Biochemist: The target is an OsmC-like protein from Clostridium, possibly just one domain of it, and the binder is a 74-residue minibinder.

Target sequence: MLDKTKQSGGTNKGMNPAQLLLCTLGGCQAMSIASYANKYGVDIKYLSIELEGDMDSNTSPSSSTSRSGYQDIRFKVNIRTDSPENKVRELVEFVEKTCPMGDSIRNSVPIEPAKISIEKQMHYMGSL

Starting design: SGEVIFIFIEPARDSRGRPLPFYAMIIYDPADPGRVIVDLVPAEELEAVIAEYADYEAIPAGDVLIFRPRRRRQ

What does the site look like?

Structural biologist: The target presents an exposed strand, running through L47, I49 and L51, beside a helix bearing Q19, C23, G27 and M31. The binder's third strand pairs with that strand through backbone hydrogen bonds, while its second lies against the helix. All the structures and outcomes here are computed, and none is measured.

Biochemist: Do the binder swaps F22→M, D29→E and A61→R together make it stickier?

Structural biologist: No, it is predicted to be far less sticky. Binder F22 packs against target A34 and I44, the D29 backbone hydrogen-bonds to target Q19, and A61 has no consistent contact. The variant has no reliable placement, and no one swap can be blamed. The starting design remains the incumbent, our best so far.

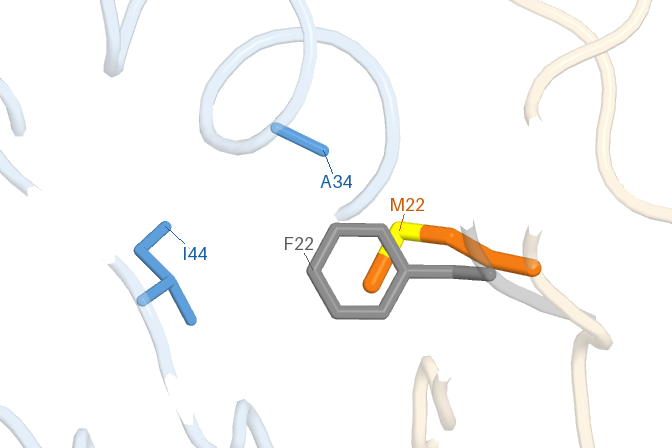
F22→M near target A34 and I44, with the old side chain gray, the new one orange and target residues blue. In every panel, a dashed line is a polar contact in that particular model; the text counts only contacts that most of the models share.

Biochemist: Does F6→E weaken binding?

Structural biologist: No, it is predicted to strengthen it. Either side chain, on the binder's first strand, only grazes target M15, so contacts don't explain the gain. This variant becomes the incumbent.

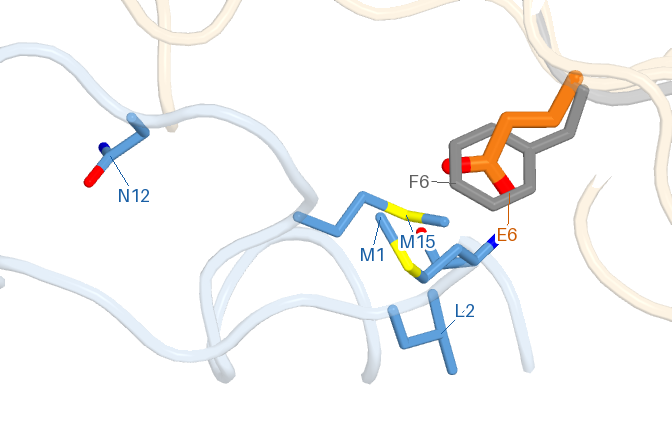
F6→E with target M1, L2, N12 and M15.

Biochemist: Would you expect D29→N to destabilise the complex?

Structural biologist: Yes, it is likely destabilised. The binder loop keeps its backbone hydrogen bond to target Q19, though binder L20 loses contact with target A34. Aspartate's charge may help shape the loop, but that is an inference. We keep D29.

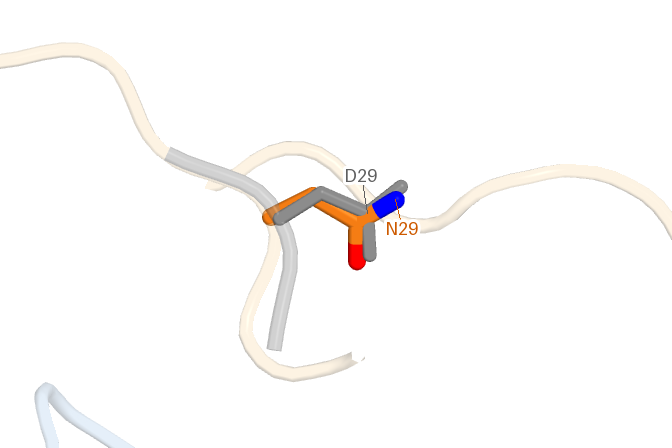
D29→N, with no target residue near enough to draw.

Biochemist: How would you characterise the outcome of E6→Q?

Structural biologist: Predicted binding is badly impaired. Glutamine brushes target K13 instead of M15, and binder V41 and P42 even gain packing on target Y46 and K45, respectively. These contacts don't account for the drop. E6 stays.

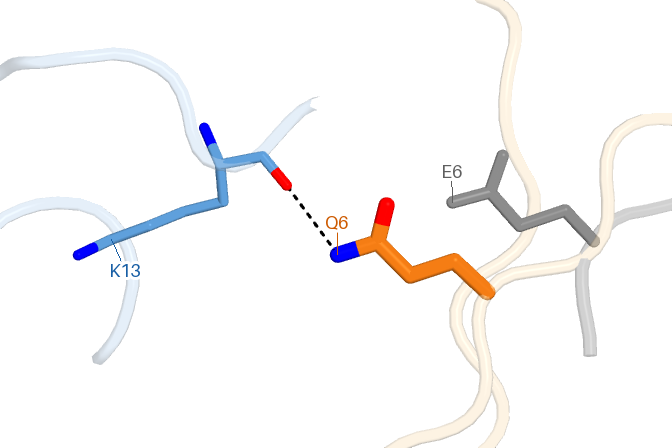
E6→Q near target K13, with the old binder laid onto the new pose.

Biochemist: Should D39→P, L40→Q and E45→I help the binder engage?

Structural biologist: No, they should greatly hinder engagement, and no convincing pose emerges. Binder D39 normally hydrogen-bonds to target Y46 and S48, L40 packs on target A30 and L47, and E45 just reaches target K45 and R80. Proline suits strands poorly and glutamine brings polarity to a greasy patch, so either could contribute. None is kept.

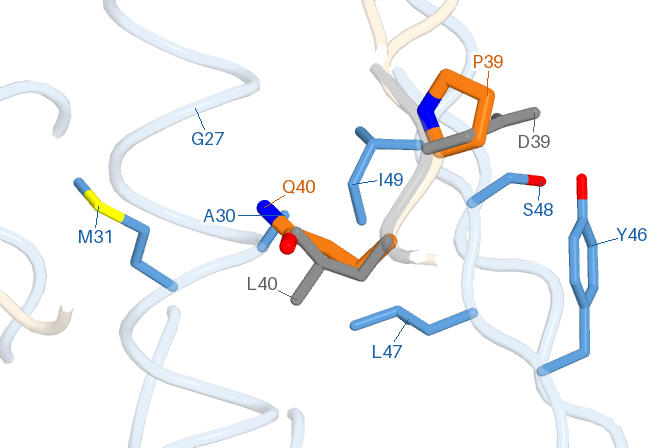
L40→Q and D39→P with target A30, Y46, L47 and S48.

Biochemist: Do E6→P, P30→S and L40→I make the binder stickier?

Structural biologist: No, the prediction is much less sticky. In the incumbent, E6 skims target M15, loop residue P30 rests on target N12, and L40 both packs and pairs with target L47. The variant finds no dependable pose, which leaves the cause unresolved, and we drop it.

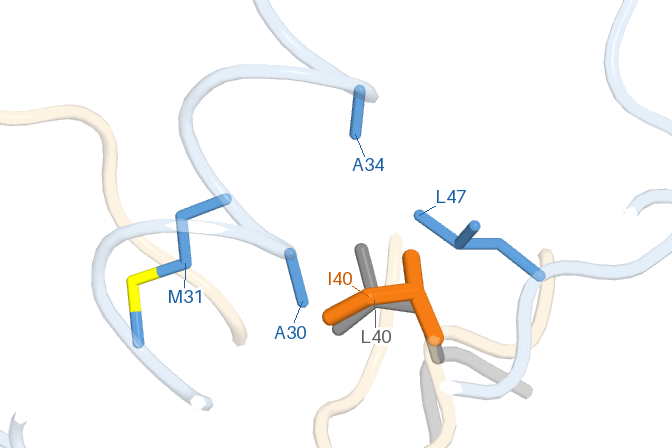
L40→I with target A30, M31, A34 and L47.

Biochemist: Do A12→V, I26→L and P33→I weaken binding?

Structural biologist: No, they strengthen it in the prediction. Binder V12 reaches target M31, where alanine has no steady contact in the incumbent. L26 keeps target C23 but gives up M15, and I33 packs on target N16 where proline met Q19. Binder V36 also gains target L51, and V41 gains target Y46. Better hydrophobic fit may be responsible, though no single swap earns the credit. All three enter the incumbent.

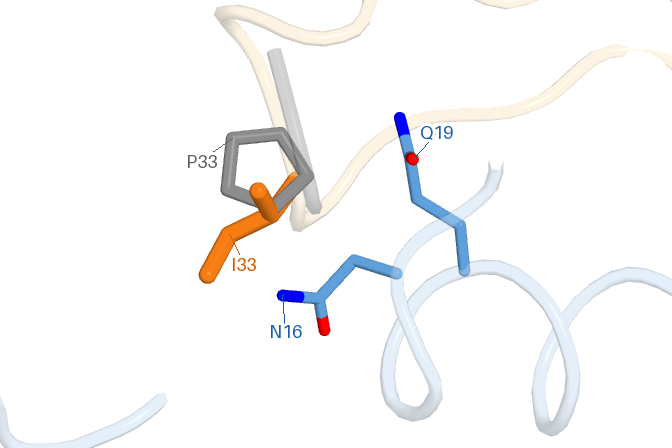
P33→I with target N16 and Q19.

Biochemist: Would you expect Y28→V to destabilise the complex?

Structural biologist: Yes, it is likely destabilised, and severely. Tyrosine, on the binder's second strand, covers target G14, M15 and Q19; valine misses G14. The pose shifts, bringing binder F8 and L26 onto target M15, while F22 loses target I44 and D39 loses its packing on target Y46 and S48. The broad ring probably helps seat the whole sheet, so it stays.

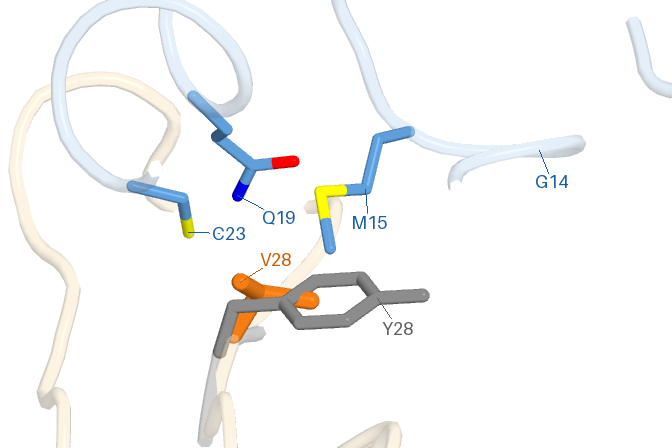
Y28→V with target G14, M15, Q19 and C23.

Biochemist: What is the outcome of L40→I alone?

Structural biologist: Strongly impaired binding is predicted. Isoleucine keeps the packing on target A30 and L47 and the backbone bond to L47, yet binder D39, V41 and P42 all stop packing on target Y46. Branching next to the backbone may nudge this end of the strand out of place. We retain leucine.

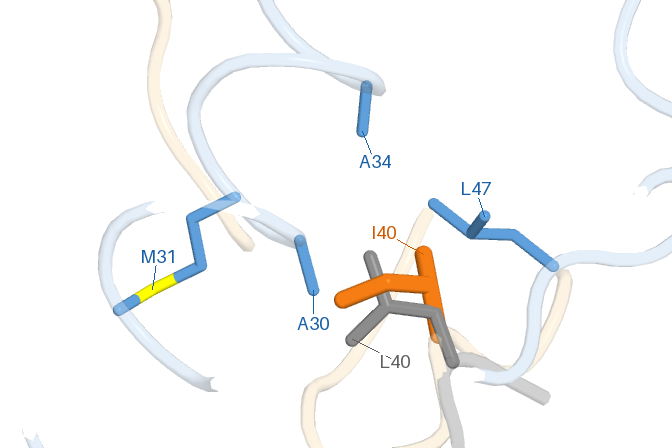
L40→I with target A30, M31, A34 and L47.

Biochemist: Would V36→I help the binder engage?

Structural biologist: No, predicted engagement seems unaffected. Isoleucine preserves the packing on target L22, C23 and L51 and the backbone bond to L51, trading Q19 for M15. Binder I33 gains target A18, and the R35 backbone bonds to target Q19. There seems to be room for an extra methyl but no net reward, so valine stays.

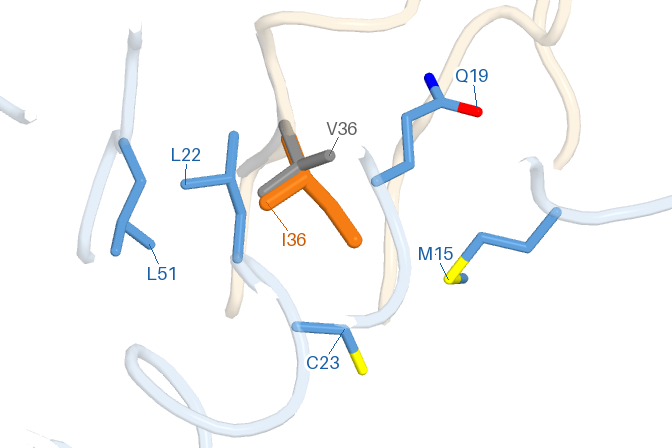
V36→I with target M15, Q19, L22, C23 and L51.

Biochemist: Does D29→L make it stickier?

Structural biologist: No, it is modelled as far less sticky, with no trustworthy pose. Binder D29 bonds to target Q19 through its backbone, so the side chain's role is probably indirect. Asparagine also falls short here, suggesting that the loop prefers a short, charged residue. The incumbent stands.

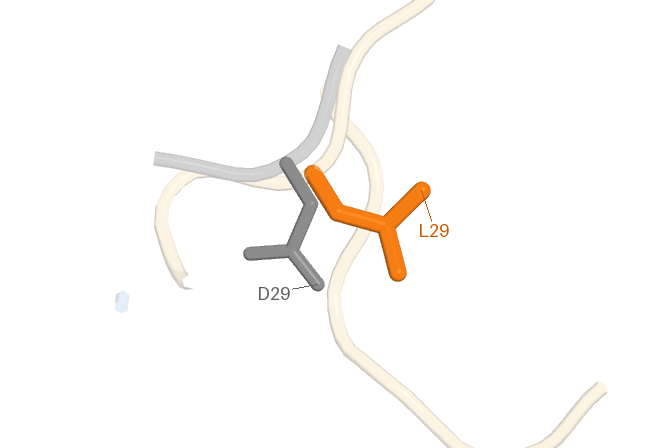
D29→L, with no target residue close enough to show.

Biochemist: Does F22→I weaken binding?

Structural biologist: Yes, predicted binding falls sharply. The binder's phenylalanine spans target A34 and I44, whereas isoleucine hardly reaches A34 and misses I44. Binder D39, V41 and P42 also lose their packing on target Y46, so the ring may brace that end of the interface. F22 stays.

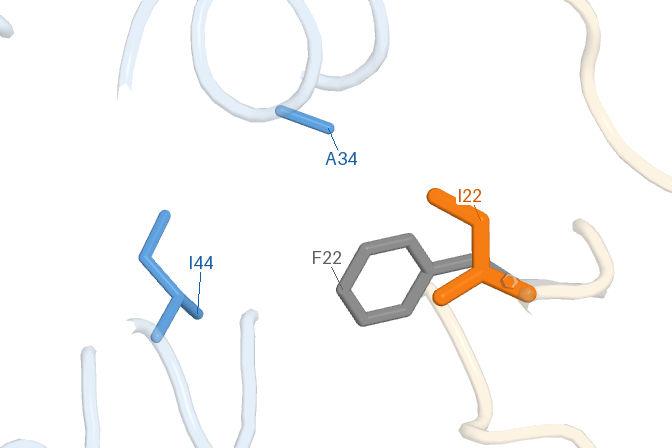
F22→I with target A34 and I44.

Biochemist: Would you expect R35→W to destabilise the complex?

Structural biologist: No, stability likely stays about the same. Binder R35 forms salt bridges with target E50 and E52. Tryptophan instead hydrogen-bonds to E50 and packs against it, while binder L26 picks up target M15. The bridges appear replaceable, perhaps because they compete with water, but without a gain we keep arginine.

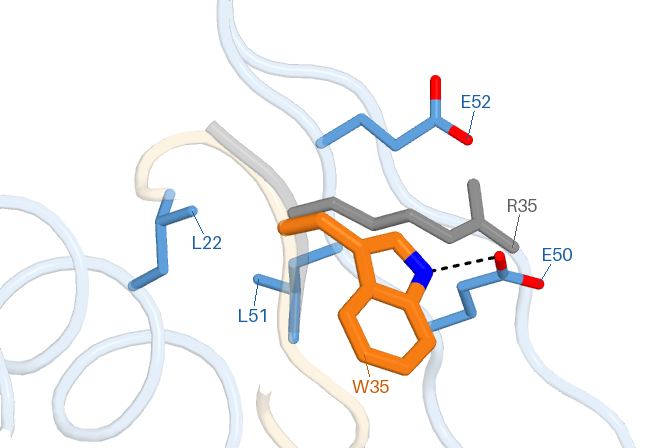
R35→W with target L22, E50, L51 and E52.

Biochemist: How would you characterise F22→M, D29→E and D63→N together?

Structural biologist: Heavily impaired binding, by the prediction. Binder M22 only brushes target A34, E29 keeps the backbone bond to target Q19, and position 63 has no stable contact either way. Binder D39, V41 and P42 again stop packing on target Y46. The resemblance to F22→I casts suspicion on the methionine without isolating it. We discard all three.

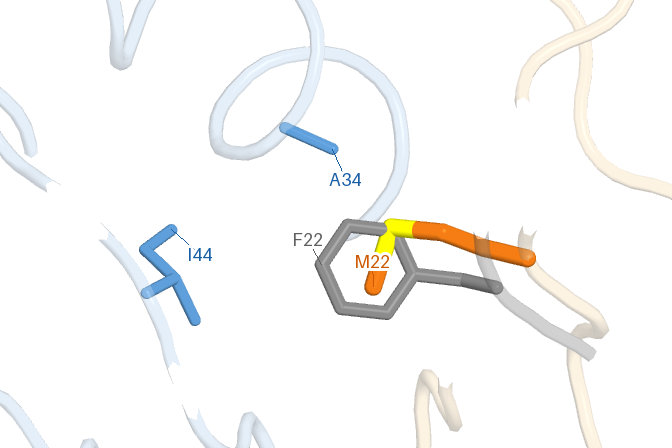
F22→M with target A34 and I44.

Biochemist: Should F22→L help the binder engage?

Structural biologist: No, it should hinder engagement considerably. Like isoleucine, leucine loses target I44 and scarcely meets A34, and the same binder residues slip off target Y46. Hydrophobicity alone seems insufficient, with the ring's reach and flat shape probably mattering. The incumbent keeps F22.

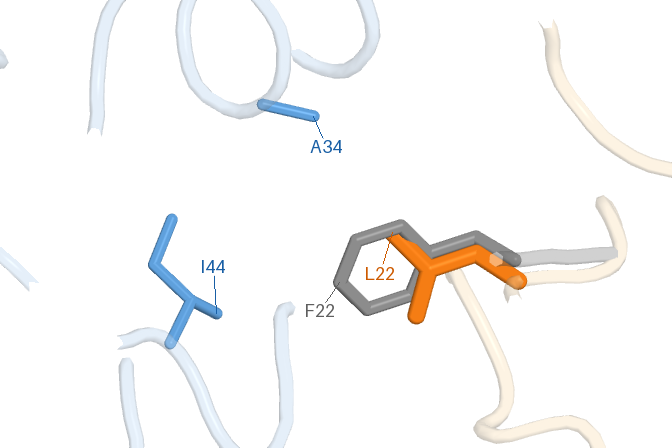
F22→L with target A34 and I44.

Biochemist: Do V36→E, D39→S and D63→L make it stickier?

Structural biologist: No, it is predicted to be much less sticky and has no credible pose. Glutamate would put a charge where binder V36 nestles against target L22, C23 and L51, and serine may not reproduce D39's bonds to target Y46 and S48. Binder D63 has no regular contact to lose. Their effects can't be separated, and none carries forward.

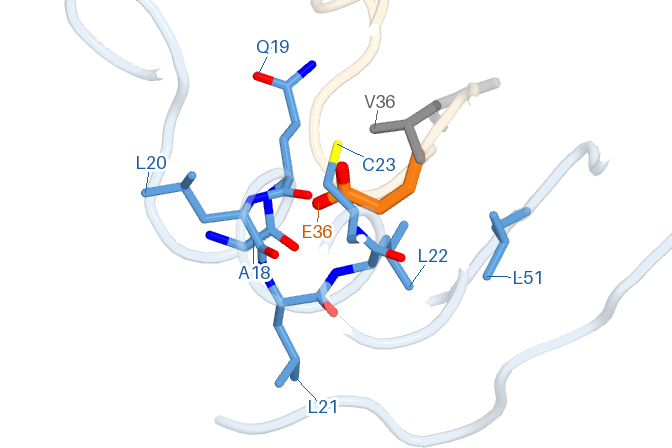
V36→E, with the variant laid onto the earlier design's pose, near target Q19, L22, C23 and L51.

Biochemist: Does E6→R weaken binding?

Structural biologist: No, predicted binding looks unaffected. Binder E6 has no persistent contact in this incumbent, while arginine hydrogen-bonds to the backbone of target K13 and packs on M15. Since reversing the charge is tolerated, a specific need for negative charge can't readily explain the earlier results here. E6 remains.

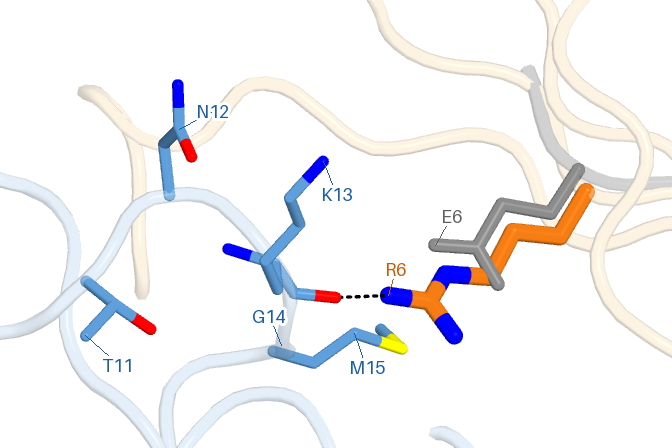
E6→R with target N12, K13, G14 and M15.

Biochemist: Would you expect D39→M to destabilise the complex?

Structural biologist: Yes, it is likely much less stable. Methionine still packs on target S48 but loses aspartate's hydrogen bonds to S48 and Y46. Binder V41 also leaves target Y46, and binder E45 loses a salt bridge to target R80. Those side-chain hydrogen bonds probably pin this end of the strand, so we keep D39.

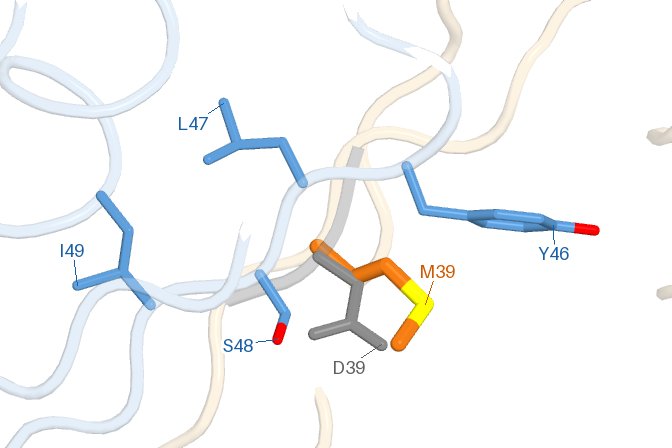
D39→M with target Y46, L47, S48 and I49.

Biochemist: What is the outcome of A24→M?

Structural biologist: Improved binding is predicted. Alanine, on the binder's second strand, has no steady target contact, while methionine reaches target G27 and M31. Glycine leaves a hollow on the helix surface, which a long, flexible, nonpolar side chain plausibly fills. This variant becomes the incumbent.

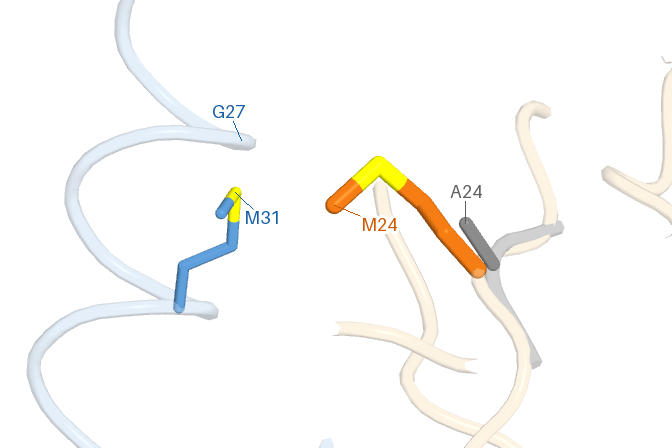
A24→M with target G27 and M31.

Biochemist: Which design comes out best overall?

Structural biologist: That one, carrying F6→E, A12→V, I26→L, P33→I and A24→M. It is predicted to bind far better than the start, with a confidently modelled interface, although binder V12's contact with target M31 no longer shows.

Final design: SGEVIEIFIEPVRDSRGRPLPFYMMLIYDPADIGRVIVDLVPAEELEAVIAEYADYEAIPAGDVLIFRPRRRRQ

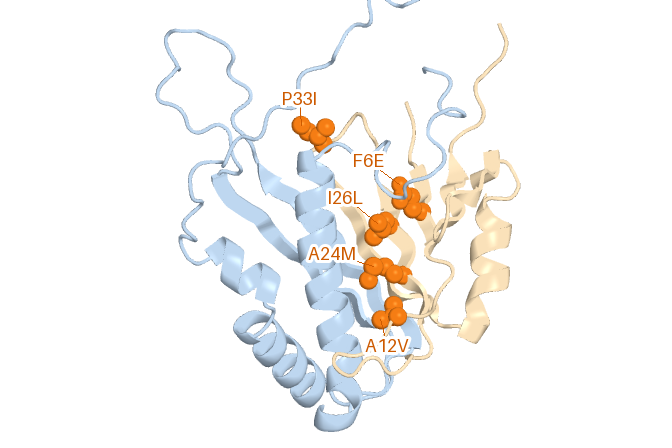
The final complex, with the target pale blue, the binder pale orange and side chains that differ from the start as orange spheres.

Biochemist: So what does this target want from a binder?

Structural biologist: The predictions favor a strand paired with the target's backbone from L47 to G53. Along it, they favor valine or isoleucine at binder position 36, against target L22, C23 and L51; aspartate at 39, bonding to target Y46 and S48; and leucine at 40, against target A30 and L47.

On the neighbouring binder strand, they favor phenylalanine at 22 reaching target I44, methionine at 24 over target G27 and M31, and tyrosine at 28 on target M15 and Q19. The binder loop does best with aspartate at 29. Binder position 35 accepts arginine or tryptophan, and position 6 accepts glutamate or arginine, though it fares poorly with glutamine.

They disfavor replacing the rings at 22 and 28 with smaller aliphatic side chains, putting isoleucine at 40, and removing the charge at 29 or 39. Lost packing on target Y46 is a recurring warning sign, even when a swap looks conservative.